The target is a peptidyl-prolyl cis-trans isomerase from a Bacteroidales bacterium.

Target sequence: MRKLIFSFIVLALFVSSCGEKQVVTQAQLDQLAIEEYLTDNNLDAQSTTSGLYYIIIAAGSTERPASDASITVAYVGKLLNGTVFDQSTTFTGDLNDMISGWKEGIPFIGAGGKIKLLIPSALGYGGQSTGKIPANSVLLFDVTLHSFINP

Starting minibinder sequence: DDEDEEDESLERLEEKRQEGFQKMFQAFIDIYEEVNKENGENREEQLREKFRKYFRENHADYFGDLEFDDEEEDEFLERAFVKGKRLLKLLLQ

A model of the two together, with the target as the first chain:
């Protein structure tokens, strides 16, 4: 009974909009795809208000990279269909230059940490196709943070 | 890649598929609202029947290169229906 009452209340709020229908957005489709992936793989992830999903495999040291840190990582990047589009055992770069999902997610761990990121398209490459990554792609990353240097 | 023209064609086909999925799930939400306004019995079954009818009437416009026999179509539609229910759950949270 409570579930049905809640559903009707939420629907009534949507219908009260002046002439506008509820529009399914790319963000909602990405969230659906991520939740389906988590369910299919028996994974439990945390999420942020930006829509980033993450799983901390190992927290690493207590210090965290700053938003403008130089980071050294190992990573594997995949599409939801399992296609690996990029990987490296040692990559050094400026966190400021990375996709938004990395900028937000990598600071959740310290040196020696490991994190799985499930990144909606808006926090990745958005509506632009790039290399092996089609437009509007959810990105999966397994990241090991080897080290970082805060400025 | 053995086909020199397929890179851009595959990219455009993927974009059309994504657009088609967006339209299909938008229709799912619209049909859900319609079924709830009618406030009839067996709302889930009405949603399923109307959604399946929508797909059969419109899929060529969105997914023109999909070819299904009847069993493949039923499996695809059931998976899509389950995904649509998950989308509703996300919207109601």
């Amino acid at each position: 009974m409570r579930k049905l009452i809640f559903s009707f209340i939420v629907l009534a709020l949507f219908v009260s909009s002046c002439g506008e229908k509820q529009v399914v957005t790319q963000a909602q489709l990405d969230q659906l795809a991520i939740e389906e992936y988590l369910t299919d793989n028996n994974l439990d992830a945390q999420s942020t208000t930006s829509g980033l999903y993450y799983i901390i495999i190992a927290a690493g040291s207590t210090e965290r990279p700053a938003s403008d840190a130089s980071i050294t990582v190992a990573y594997v990047g995949k599409l939801l269909n399992g296609t690996v589009f990029d990987q490296s055992t040692t990559f050094t770069g400026d966190l400021n230059d990375m996709i938004s999902g990395w900028k937000e997610g990598i600071p959740f761990i310290g040196a020696g940490g490991k994190i799985k990121l499930l990144i909606p398209s808006a926090l990745g490459y958005g509506g632009q196709s790039t290399g092996k990554i089609p437009a509007n792609s959810v990105l999966l990353f397994d990241v090991t943070l080897h080290s970082f240097i805060n400025p | 890649d053995d086909e020199d023209e397929e890179d851009e064609s595959l990219e455009r086909l993927e974009e059309k598929r994504q657009e088609g999925f967006q339209k299909m799930f938008q229709a799912f939400i619209d049909i859900y609202e319609e079924v709830n306004k009618e406030n009839g019995e067996n709302r889930e079954e009405q949603l399923r029947e109307k959604f399946r009818k929508y797909f059969r009437e419109n899929h060529a416009d969105y997914f023109g290169d999909l070819e299904f026999d009847d069993e493949e179509e039923d499996e695809f539609l059931e998976r899509a229906f389950v995904k649509g229910k998950r989308l509703l759950k996300l919207l109601l949270q």

All structures and binding effects described here are computed, not measured.

The first candidate, E6L+L87M, should bind the target much less certainly than the starting design, and ranks below it. Binder E6, in helix 1, has no lasting contact to lose, while L87, in helix 3, rests against target V24. The mutant cannot be placed reliably on the target. Trading a branched leucine for a flexible methionine is the more obvious suspect, but the two changes are not tested apart. The starting sequence remains the working design.

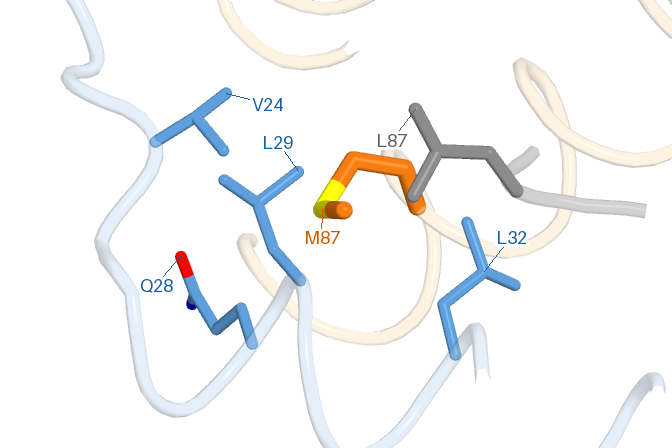
L87M near target V24, Q28, L29 and L32, with the old side chain in gray, the new one in orange and target residues in blue. In every panel, a dashed line is a polar contact in that particular model; the text counts only contacts that most of the models share.

For R86K versus the working design, the prediction is about equal binding. The arginine, in helix 3, only grazes target L32, E35, E36 and T39. Lysine keeps the positive charge and settles against L32, and binder D30 picks up a salt bridge to target K21. These additions bring no clear benefit, and R86 stays.

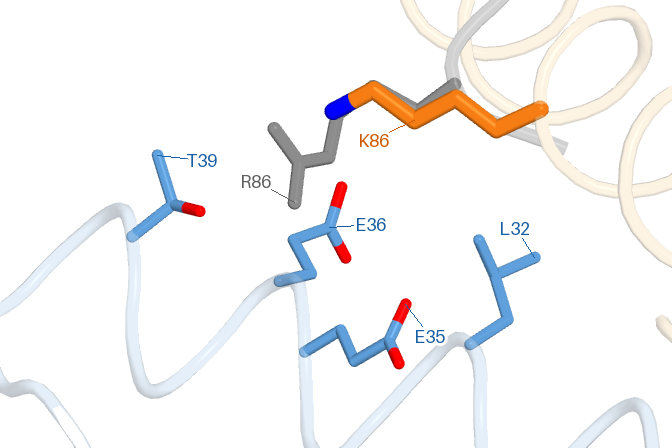
R86K beside target L32, E35, E36 and T39.

When E3P+L91V is modeled, the complex is stabilized. Binder position 3 makes no persistent contact as either residue. At the end of helix 3, L91 lies against target Q28, whereas the shorter valine meets target Q22 in a shifted pose. Binder L92 also reaches that glutamine, and binder E33 hydrogen bonds to its backbone. The valine may let the binder sit closer to this loop, although a contribution from the proline cannot be excluded. Both substitutions enter the working design.

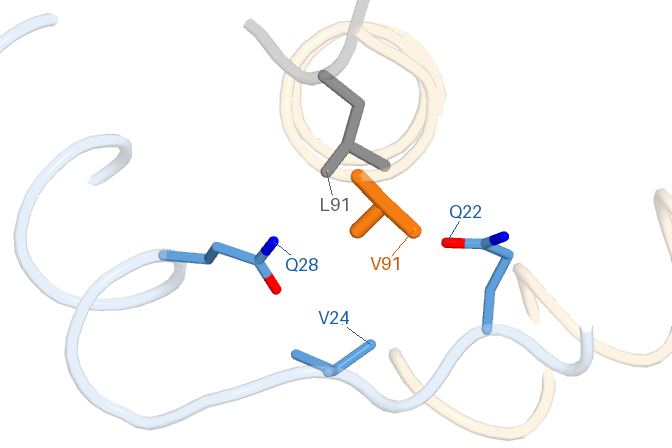
L91V with target Q22, V24 and Q28.

The D30E+L92E mutant should bind less avidly than the working design. Binder D30, in helix 1, forms a salt bridge with target K21, but the longer glutamate hardly reaches that lysine despite its identical charge. Glutamate at 92 gives up the leucine's contact with target Q22. The pose moves and binder E11 gains target P134, apparently too little to compensate. Either loss could be responsible, and neither substitution is kept.

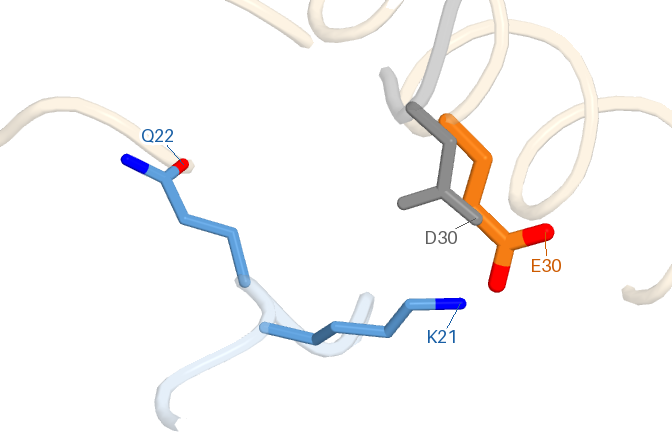
D30E next to target K21 and Q22.

Set against the working design, the Q22H variant is predicted to bind tighter. This glutamine, in the binder's helix 1, leans on target L29. Histidine preserves that contact and adds a hydrogen bond to the backbone of target V24. As the pose adjusts, binder E11 meets target P134 and binder E15 hydrogen bonds to the backbone of target A135, while binder L92 leaves target Q22. The benefit may come from the ring's fit or from this broader reseating of the helix. H22 is carried forward.

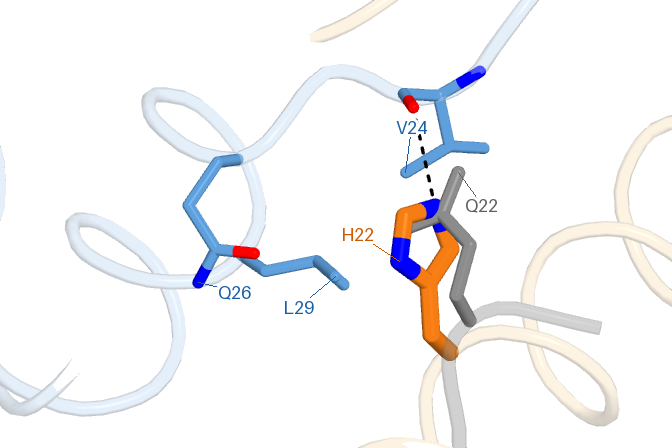
Q22H among target V24, Q26 and L29.

Modeling Q26F strongly destabilizes the complex. Binder Q26, one turn farther along helix 1, lies against target V24 and hydrogen bonds to the backbone of target Q22 and V24. With phenylalanine, no dependable binding pose emerges. An amide suits exposed main chain because it can both donate and accept hydrogen bonds. The bulky ring can do neither, which probably explains the size of the penalty. Q26 stays.

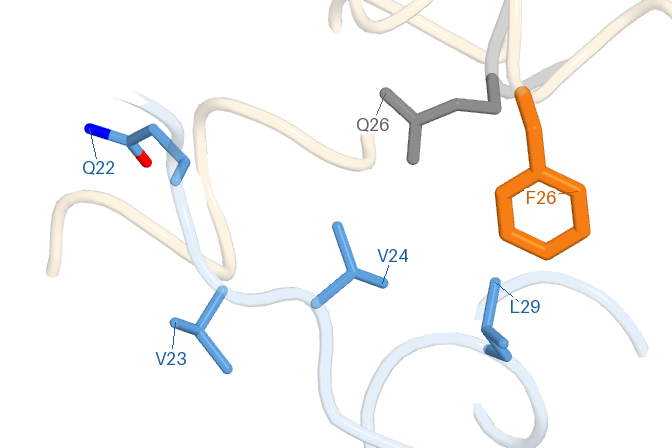
Q26F at target Q22, V23, V24 and L29.

The Q18Y candidate is expected to bind less avidly than the working design. Binder Q18, also in helix 1, only brushes target A135, N136 and S137. Tyrosine makes firmer contact with N136, but the pose shifts: binder E11 loses its hydrogen bond to target S129, and both E11 and E15 come away from target P134. The larger side chain seems to gain its own contact at its neighbors' expense, and it is dropped.

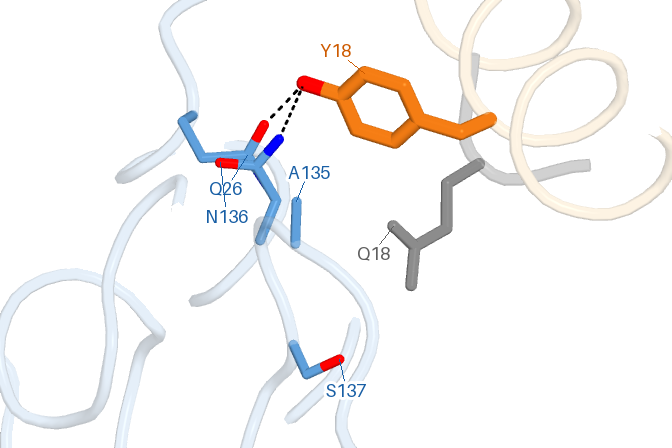
Q18Y with target Q26, A135, N136 and S137.

Comparing E11F+L90Q with the working design, the variant is predicted to bind more weakly. Phenylalanine gives up binder E11's hydrogen bond to target S129 and spreads across target K132, I133 and P134. In helix 3, L90 covers target Q31 and L32, whereas glutamine hydrogen bonds to Q31 and abandons L32.

In the altered pose, binder D7 and R79 form salt bridges with target K132 and E36 respectively, and binder F25 reaches target L32. However, binder E15 loses its bond to the target A135 backbone, and binder L87 parts from target L29. Poorer nonpolar packing along helix 3 is a plausible cause, but the ring at 11 could also be to blame. The pair is set aside.

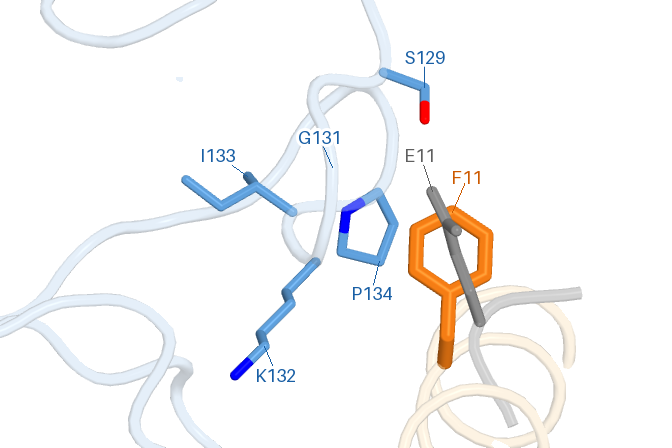
E11F over target S129, G131, K132, I133 and P134.

With E33R, the modeled complex is destabilized. Binder E33, in helix 1, touches target Q22 and hydrogen bonds to its backbone. Arginine retains the touch but not the bond, and the shifted pose costs binder E15 its contacts with target P134 and A135. The charge reversal may also be unwelcome so near target K21. The glutamate is retained.

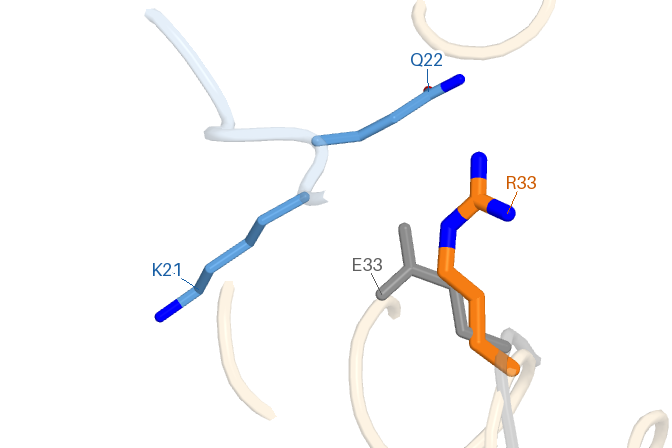
E33R near target K21 and Q22.

The E33D mutant should bind about as well as the working design. The pose shifts, and the shorter aspartate scarcely contacts target Q22, so it too lacks the backbone hydrogen bond. That bond therefore looks dispensable, and the arginine's penalty more likely reflects its charge or bulk. With nothing gained, E33 stays.

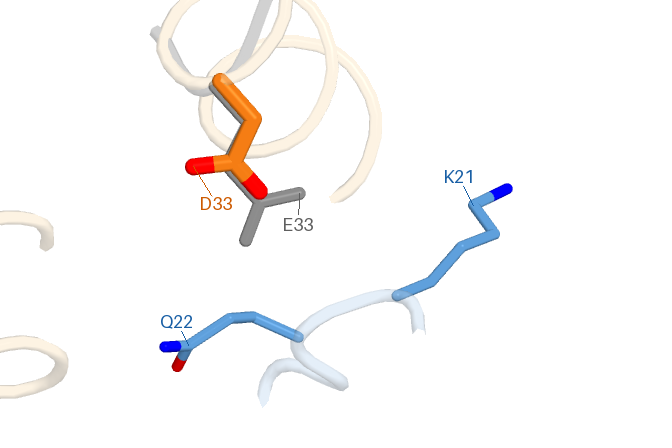
E33D near target K21 and Q22.

Between V91A and the working design, the variant is the weaker predicted binder. In the current pose, binder V91 fits against both target Q22 and Q28. Alanine makes only glancing contact with either, and binder L87 slips off target L29 as the binder moves. A lone methyl group is probably too small to fill this space, so valine is kept.

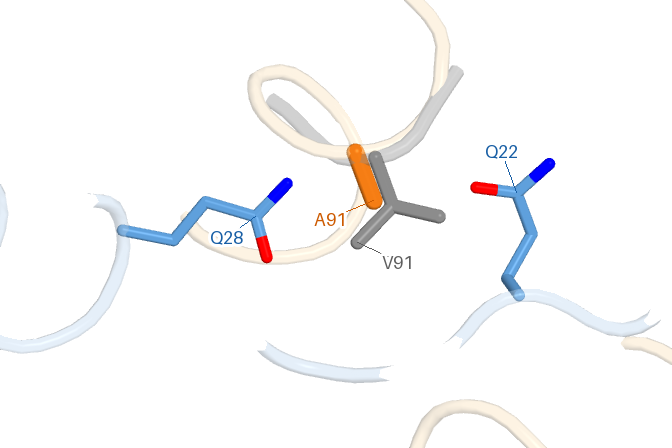
V91A with target Q22 and Q28, the old binder laid onto the new pose.

In the model, L90I stabilizes the complex. Isoleucine keeps the leucine's contacts with target Q31 and L32 and extends to Q28. The pose adjusts, and binder R86 now forms a salt bridge with target E36. Since the two isomers are equally large and similarly hydrophobic, shape is the likely explanation: branching nearer the backbone seems to suit the face of this target helix. I90 joins the working design.

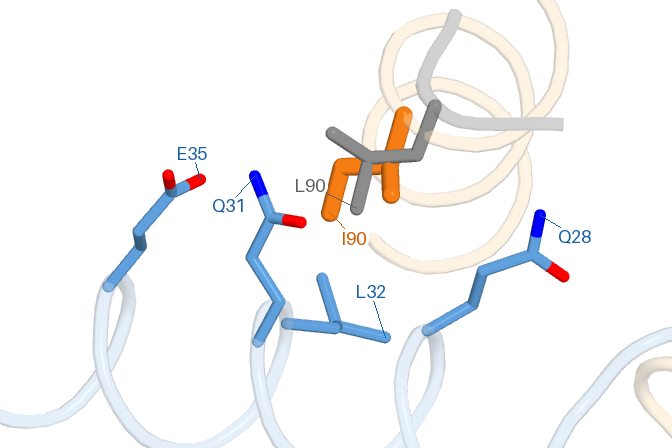
L90I against target Q28, Q31, L32 and E35.

The I29L mutant should bind less avidly than the working design. Both isomers touch target Q22 and V24 from helix 1, so the local contacts do not explain the difference. The losses appear in helix 3, where binder L87 separates from target L29 and binder V91 from target Q22. Isoleucine may help hold the two binder helices in a suitable arrangement, and it is retained.

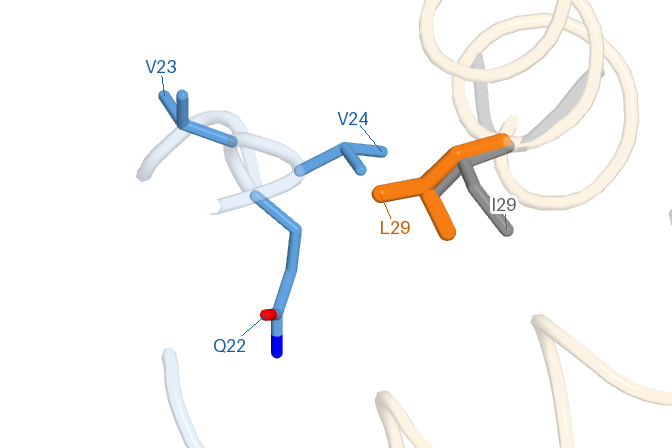
I29L with target Q22, V23 and V24, the old binder laid onto the new pose.

For H22M against the working design, predicted binding is essentially the same. Methionine lies on target V24 and L29 as histidine does, but without the backbone hydrogen bond. Binder Q18 gains a hydrogen bond to target N136, while binder Q26 and I29 lose touch with target V23 and Q22 respectively. Covering the two nonpolar side chains may thus matter more than the histidine's hydrogen bond. H22 remains.

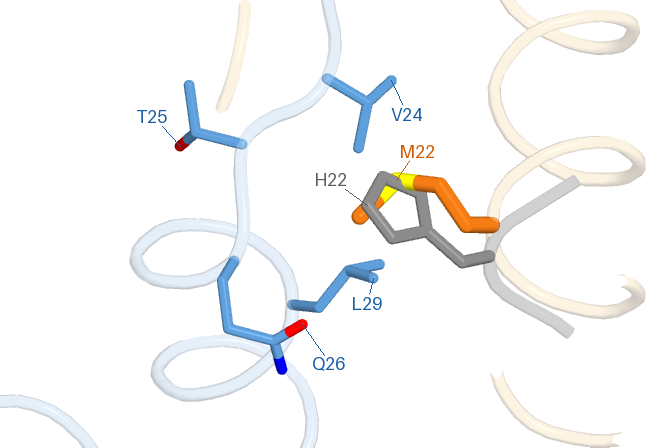
H22M with target V24, T25, Q26 and L29.

When E11L+E14A is modeled, the complex is stabilized. Both binder glutamates flank target P134, and E11 also hydrogen bonds to target S129. Leucine and alanine keep the proline contact and forgo that bond. A proline ring offers mostly nonpolar surface, so uncharged partners plausibly suit it better, and both residues also favor a helix. Their separate contributions are unknown, and both are adopted.

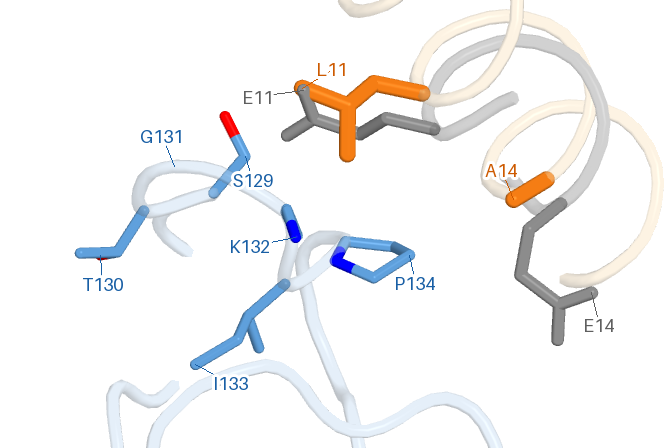
E11L+E14A along the target loop formed by S129, T130, G131, K132, I133 and P134.

The best design overall is therefore E3P+E11L+E14A+Q22H+L90I+L91V. It has a confidently modeled interface and is predicted to bind far better than the starting design.

Final sequence: DDPDEEDESLLRLAEKRQEGFHKMFQAFIDIYEEVNKENGENREEQLREKFRKYFRENHADYFGDLEFDDEEEDEFLERAFVKGKRLLKIVLQ

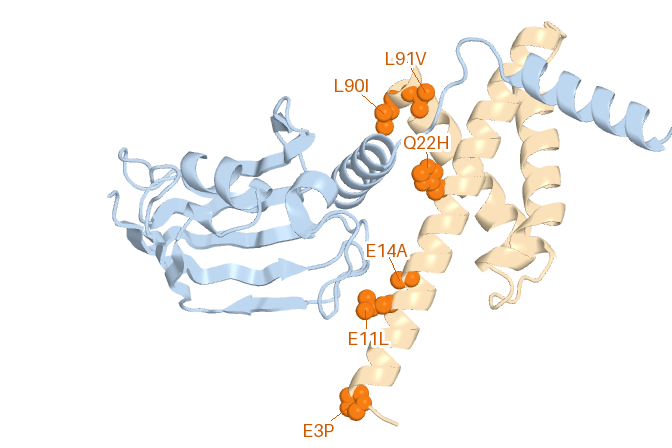
The whole final complex, with the target in pale blue, the binder in pale orange and the side chains that differ from the start as orange spheres.

The predictions favor a binder that satisfies the exposed backbone of target Q22 and V24 with glutamine at position 26, and surrounds it with close packing. Binder F25, I29 and L87, with histidine or methionine at 22, cover target V24 and L29. Along helix 3, the preference is for β-branched side chains, isoleucine at 90 against target Q28, Q31 and L32 and valine at 91 against target Q22, while binder K83 and R86 pair with target E36. At target P134, leucine at 11 and alanine at 14 are favored together, with binder E15 and Q18 bonding to the backbone of target A135. Binder position 33 accepts either acidic residue.

The predictions disfavor phenylalanine at binder position 26 above all, and also tyrosine at 18, leucine at 29, arginine at 33 and alanine at 91. A new local contact is a poor guide on this target if it comes with lost contacts elsewhere along the two helices.